# Point mutations in a minibinder against a bacterial HTH cro/C1-type protein

The target was a bacterial HTH cro/C1-type domain-containing protein.

Target sequence: MTNIASALKAEIARVARKEIRAEIEGLRKASTQQRAAIAQLRRELAELQKALKEGRRLAAAEARAAGRPAPAASPVATVEDDGTPRRFSASRLQTHRKKLGLSAADYGKLVGISGATIYNWEQGKTRPSPEQVQALGLVKLMSPTAVRARVAQLD

Starting binder sequence: SAREMKENALEAIYDIIEGQPDTRAARQLFRLARRVERVDTEEEIDAILMQVIDVLPAADRRRKRRANA

A model of the two together, with the target as the first chain:
């Protein structure tokens, strides 16, 4: 009797976990699609803000040429949410490169950067730009086998 | 797993698009993200990620093009 009840409880739990996992997967996909829409809207907003800033600059220049006092330059602190750069860690970069068994020169081929620059980043002498940090993050997402194959292809 | 790799890749690509000022590059990145959504293997995702890296302007795309001419 207890074995039948235990088997039923186990099956109910298994089905519930399957359903919960399916719902979580649906929510993650929807979140990704919403993130894509937000990314596009933020790009459009930035383009409009840039155009507005240029228009204000031109208007101020014309007012000055006409002998009117220029309006006080509002430092339009375009309030960005955070413009968060991906985090960069020189030690993590070195660890990842060494885990792959790649020289600084080979690792740099993946992102179009010289080996000397990779070495300087690892030593903390310079920091990668936000876009270079993004490229490094993408390499970290790739499987090690694919990374090594890409390096060999770039020879 | 391929599923986790896909979700991580999509998240990373959309984050890049969010900060990308170049409209052509952003359009290419959206196309690549759509391809990631349609593929189911790690090998296919890896190939697309390499293409994303090649699209990034800071990866010296213009210097690579000139150097290979």
């Amino acid at each position: 009797m207890t074995n039948i009840a235990s088997a039923l409880k186990a099956e109910i739990a298994r089905v519930a976990r399957k359903e919960i996992r399916a719902e979580i997967e649906g929510l993650r996909k929807a979140s990704t699609q919403q993130r894509a829409a937000i990314a596009q809207l933020r790009r459009e907003l930035a383009e409009l803000q840039k155009a507005l800033k240029e228009g204000r600059r031109l208007a101020a220049a014309e007012a000055r040429a006409a002998g009117r006092p220029a309006p006080a330059a509002s430092p339009v602190a375009t309030v960005e949410d955070d413009g968060t750069p991906r985090r960069f860690s020189a030690s993590r970069l070195q660890t990842h490169r060494k885990k792959l068994g790649l020289s600084a020169a080979d690792y740099g081929k993946l992102v179009g950067i010289s080996g000397a620059t990779i070495y300087n980043w690892e030593q903390g002498k310079t920091r990668p730009s936000p876009e270079q940090v993004q490229a490094l993050g993408l390499v970290k997402l790739m499987s090690p086998t694919a990374v090594r194959a890409r390096v060999a292809q770039l020879d | 797993s391929a599923r986790e790799m896909k979700e991580n890749a999509l998240e990373a690509i959309y984050d890049i698009i969010e900060g990308q000022p170049d409209t052509r590059a952003a359009r290419q990145l959206f196309r690549l993200a759509r391809r990631v959504e349609r593929v189911d293997t790690e090998e296919e995702i890896d190939a697309i990620l390499m293409q994303v890296i090649d699209v990034l302007p800071a990866a010296d795309r213009r210097r690579k093009r000139r150097a290979n001419a």

No experiments stand behind the structures and binding outcomes described here; all are predictions.

## 1. Q to I at position 20

For binding to the target, Q to I at position 20 was predicted to be detrimental. The binder's Q20 lay in a loop without persistent target contacts, and the variant could not be placed reliably. A branched, hydrophobic side chain may have suited the loop poorly. The starting design remained the template.

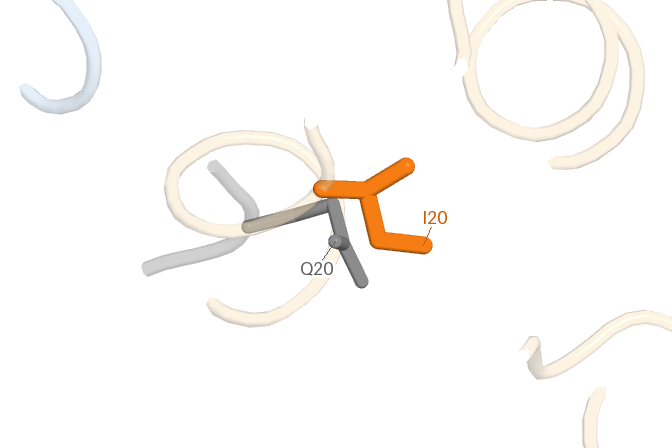
Q to I at position 20, with the old side chain gray and the new one orange; target residues, blue in close-ups, were too distant to be drawn. Dashes in these pictures mark polar contacts in a single prediction; some don't hold up in repeat predictions, and the text doesn't count them.

## 2. I to L at position 16

With I to L at position 16, the binder was expected to bind far worse. In the first helix, I16 had rested against target Q134 and L138, whereas leucine gave no dependable pose. Because the two residues are isomers, shape probably mattered here as well as hydrophobicity.

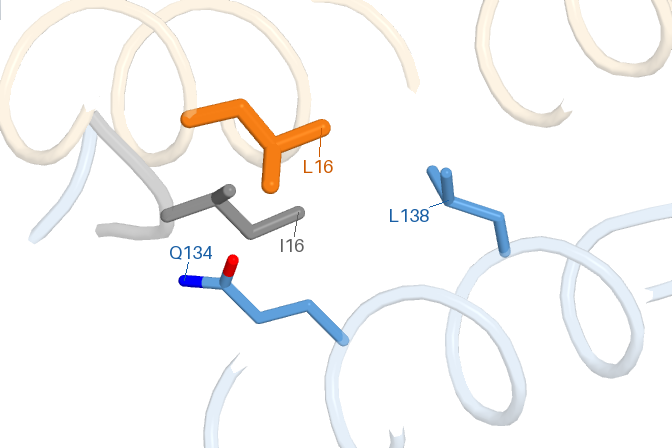
I to L at position 16, with target Q134 and L138.

## 3. E to L at position 18

The computed verdict on E to L at position 18 was a large gain. This first-helix glutamate had only grazed target I38 and R42, and leucine found no steady partner. The binder moved, however, and its I53 gained contact with target V139, suggesting an indirect benefit through hydrophobic packing. This variant became the template.

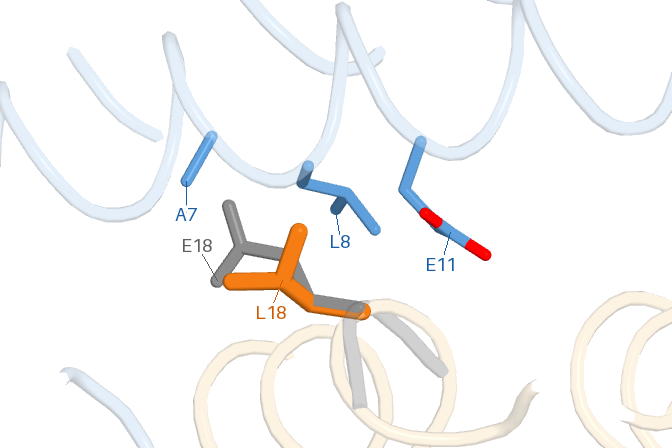
E to L at position 18, with target A7, L8 and E11 and the old binder superposed on the new pose.

## 4. I to Y at position 53

Predicted affinity with I to Y at position 53 was far lower than the template's. I53, in the third helix, had packed against target L138 and V139, but the variant had no reliable placement. Tyrosine's large ring and polar hydroxyl probably fitted this aliphatic patch badly.

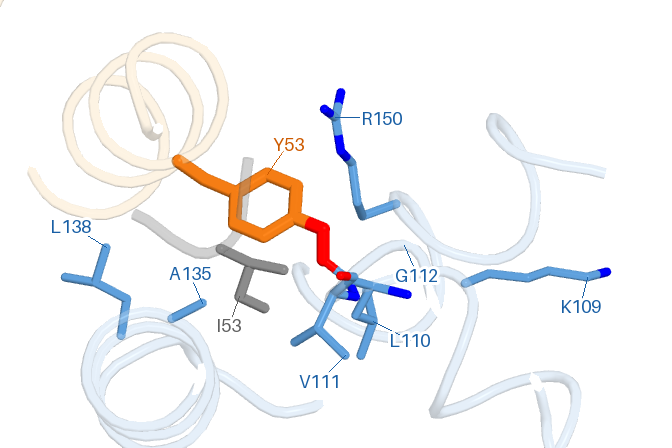
I to Y at position 53, with target residues including V111, A135 and L138.

## 5. R to N at position 27

Mutating R to N at position 27 weakened predicted binding. The arginine, in the second helix, had held no lasting contact, while asparagine touched target I38 in an altered pose. The added contact did not explain the loss.

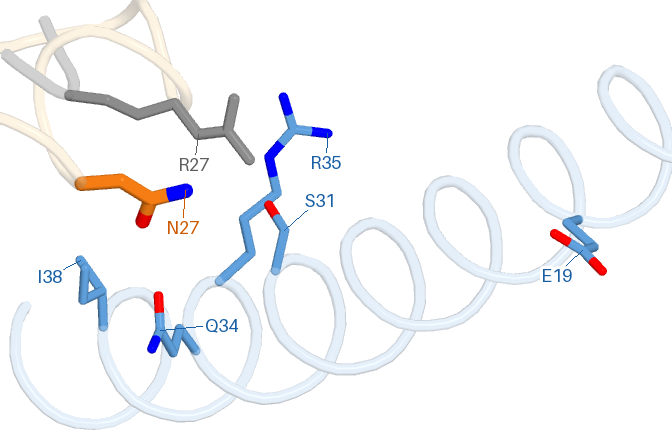
R to N at position 27, with target residues including Q34, R35 and I38.

## 6. E to Q at position 7

For modelled binding, E to Q at position 7 was neutral. Although the pose moved, neither side chain steadily engaged the target from this first-helix site, so its charge seemed to matter little. The mutation was not retained.

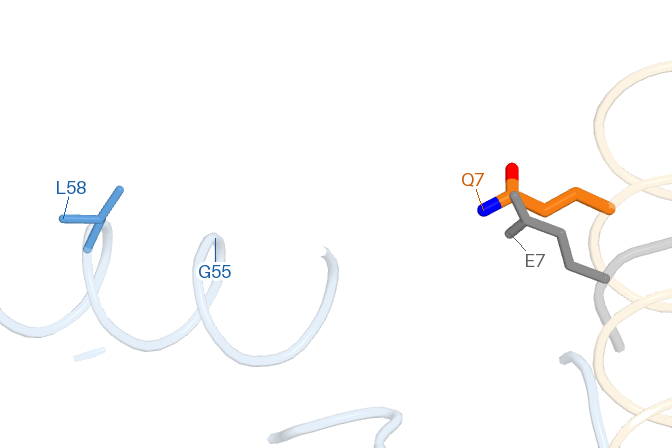
E to Q at position 7, with target G55 and L58.

## 7. M to L at position 50

With M to L at position 50, the binder was predicted to bind better. Both residues reached target M142 and R150 from the third helix, although the pose shifted and binder I53 lost target V139. Leucine, being less flexible, may have provided similar hydrophobic packing at a lower entropic cost. It joined L18 in the template.

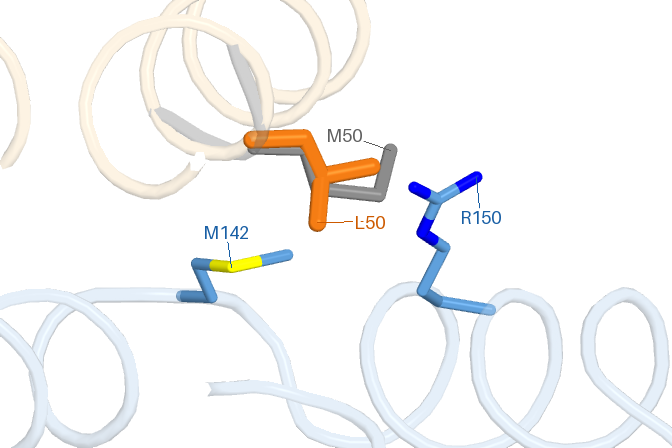
M to L at position 50, with target M142 and R150 and the old binder superposed on the new pose.

## 8. Y to R at position 14

Y to R at position 14 registered a loss in predicted binding. The pose changed, but neither the aromatic nor the charged residue kept a target contact from the first helix, leaving the cause unclear.

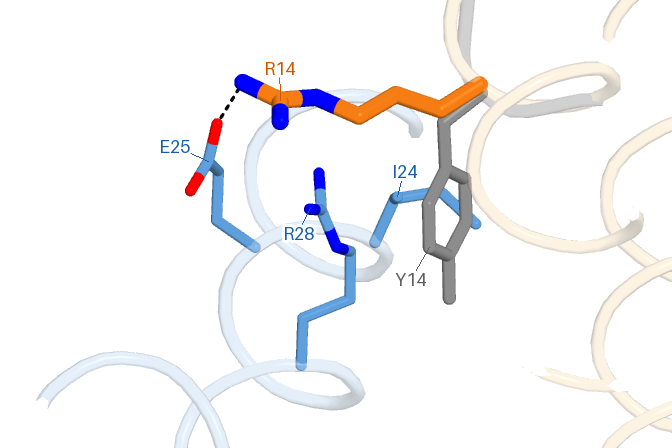
Y to R at position 14, with target I24, E25 and R28 and the old binder superposed on the new pose.

## 9. L to K at position 50

Relative to the template, L to K at position 50 gave much lower computed affinity. Leucine had lain against target M142 and R150; with lysine, no convincing complex emerged. A positive charge was probably unwelcome beside a nonpolar methionine and a like-charged arginine.

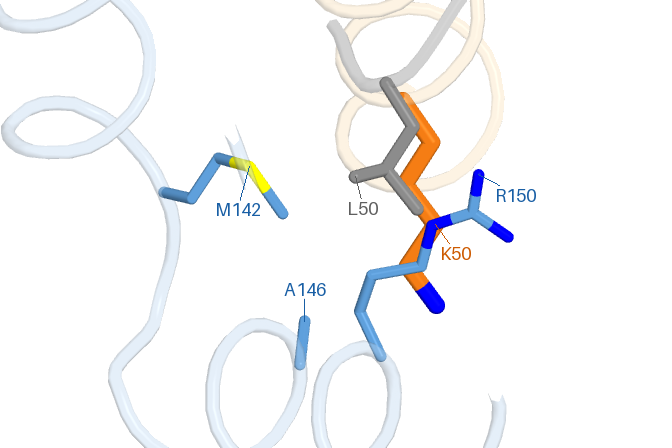
L to K at position 50, superposed on the template's pose, with target M142, A146 and R150.

## 10. L to H at position 49

The mutation L to H at position 49 greatly weakened modelled binding. The binder's L49 had met target L141 and M142 from the third helix, and the variant's placement was uncertain. Histidine's flat, polar ring was presumably a poor match for these hydrophobic partners.

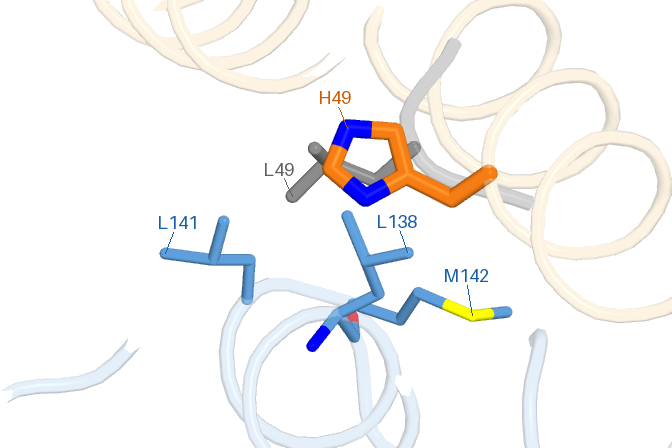
L to H at position 49, with target L138, L141 and M142.

## 11. R to Y at position 27

For target binding, R to Y at position 27 was predicted to be strongly detrimental. Where arginine had lacked a stable partner, tyrosine met target I20. In the shifted pose, binder Y14 also gained target L27, and binder F30 gained target E23 and I24. Both replacements of R27 thus added contacts yet fared worse, perhaps because arginine's charge or helix preference was useful.

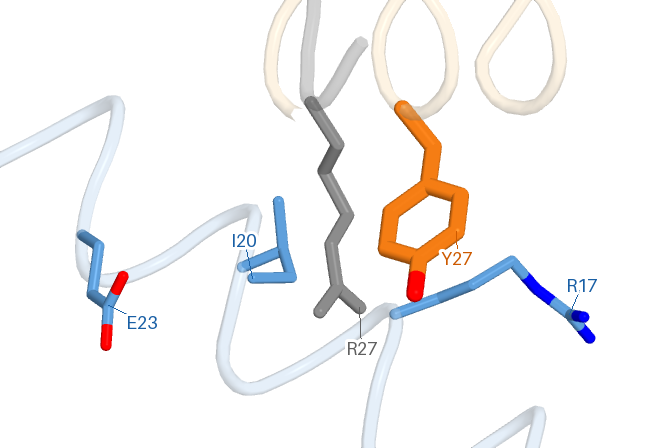
R to Y at position 27, with target R17, I20 and E23.

## 12. L to M at position 49

With L to M at position 49, the binder was expected to bind much worse. Methionine kept target L141 and M142 and added L138. As the pose moved, binder E11 formed a salt bridge with target R56, and binder I53 regained target V139. These gains did not account for the outcome, but the two substitutions at this site suggested a need for leucine's particular shape.

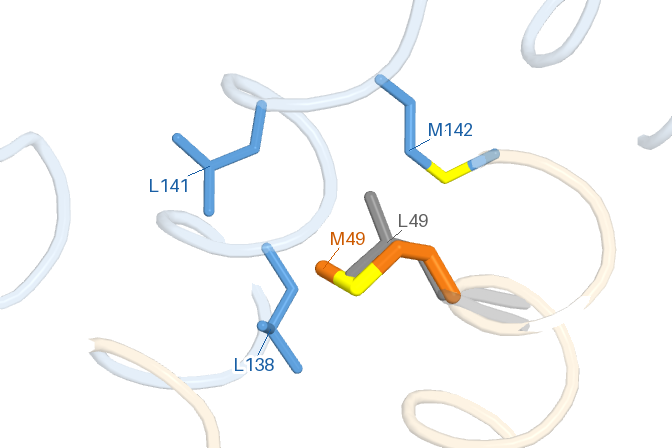
L to M at position 49, with target L138, L141 and M142 and the old binder superposed on the new pose.

## 13. D to I at position 60

The computed verdict on D to I at position 60 was a loss. This third-helix aspartate had brushed target G112, and isoleucine, in a changed pose, only skimmed V111 and G112. The mutation may have sacrificed a well-solvated charge for too little hydrophobic burial.

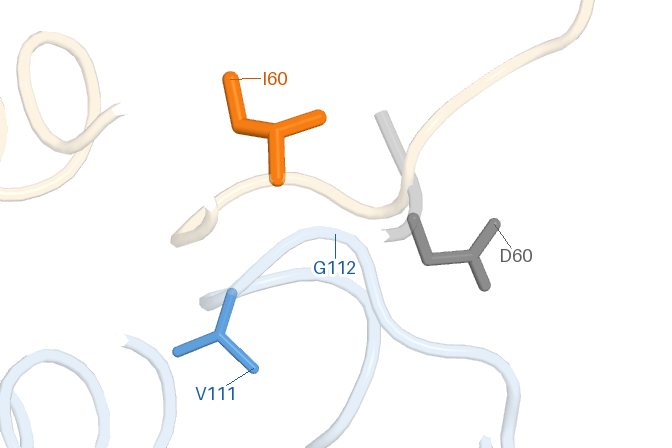
D to I at position 60, with target V111 and G112 and the old binder superposed on the new pose.

## 14. I to A at position 53

Expected affinity with I to A at position 53 fell far below the template's. Isoleucine had nestled against target V111 and L138, whereas alanine yielded no trustworthy pose, its methyl group probably leaving the site underfilled. Both a larger and a smaller residue had therefore fared poorly here.

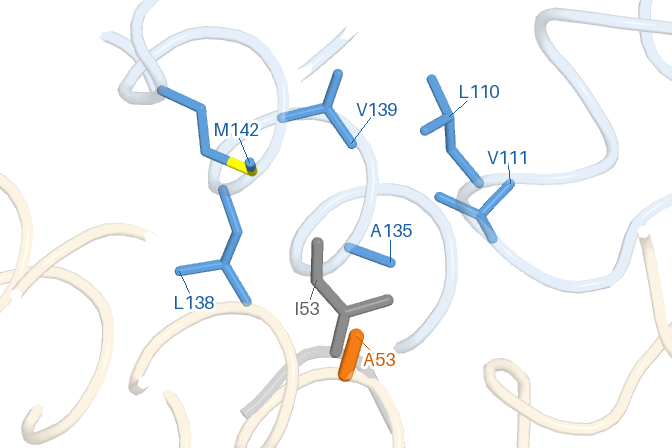
I to A at position 53, superposed on the template's pose, with target residues including V111, A135 and L138.

## 15. P to M at position 57

Mutating P to M at position 57 greatly strengthened predicted binding. Proline, in the third helix, had contacted only target E131; methionine also reached V111 and Q132. The binder resettled, with its I53 gaining target A135 and its D60 hydrogen-bonding to target S129, albeit near the like-charged E131. The longer side chain probably improved packing, and restoring the backbone amide hydrogen may have steadied the helix. The mutation entered the template.

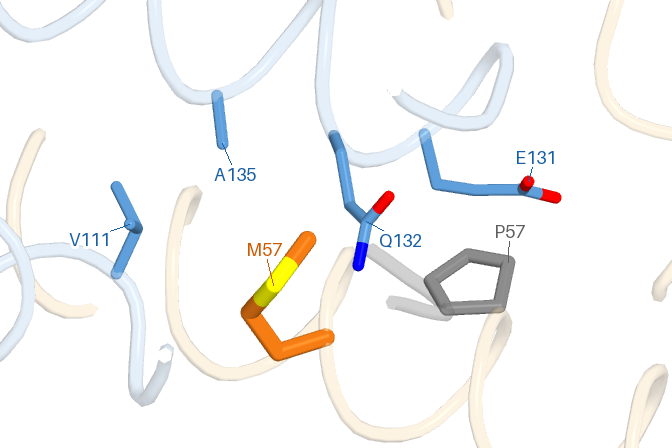
P to M at position 57, with target V111, E131, Q132 and A135 and the old binder superposed on the new pose.

## 16. V to I at position 52

For predicted binding, V to I at position 52 was neutral. Both residues leaned on target L138 from the third helix, and the extra carbon found no new partner. The template kept valine.

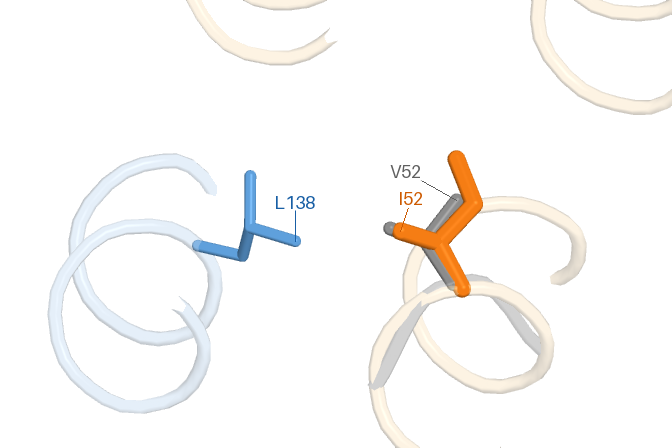
V to I at position 52, with target L138 and the old binder superposed on the new pose.

## The final design and the target's preferences

The best design combined E to L at position 18, M to L at position 50 and P to M at position 57. It was predicted to bind far better than the starting design, and its interface was modelled with confidence.

Final binder sequence: SAREMKENALEAIYDIILGQPDTRAARQLFRLARRVERVDTEEEIDAILLQVIDVLMAADRRRKRRANA

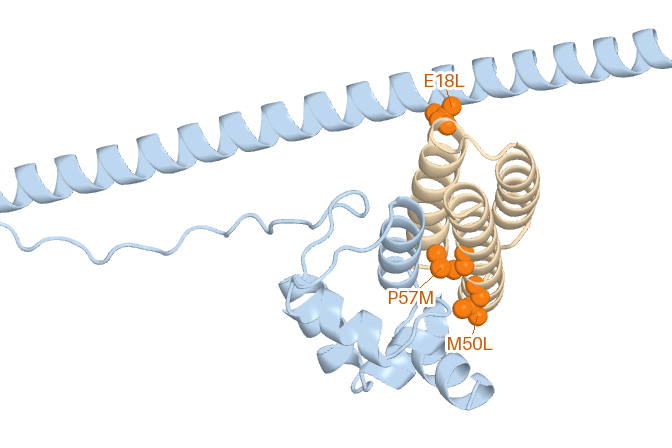
The final complex, with the target pale blue, the binder pale orange and the mutated side chains as orange spheres.

In this model, the binder's third helix carried most of the interface. Its L49, L50, V52, I53, L56 and M57 covered a surface including target V111, A135, L138, L141 and M142, aided by binder M5 and I16. Polar contacts flanked this patch: binder D46 and D60 hydrogen-bonded to target S143 and S129, respectively, and binder R63 formed a salt bridge with target E131. Elsewhere, binder L18 now met target R28, and binder F30 met target I24.

The predictions favored closely fitted hydrophobic side chains on the binder: isoleucine at 16 and 53, leucine at 49 and 50, methionine at 57, and valine or isoleucine at 52. They also favored leucine at 18 and keeping Y14, Q20, R27 and D60, although these positions had little direct contact in the templates tested. They disfavored polar or charged replacements within the hydrophobic patch, proline at 57, large size changes at 53, and even conservative changes of shape at 16 and 49.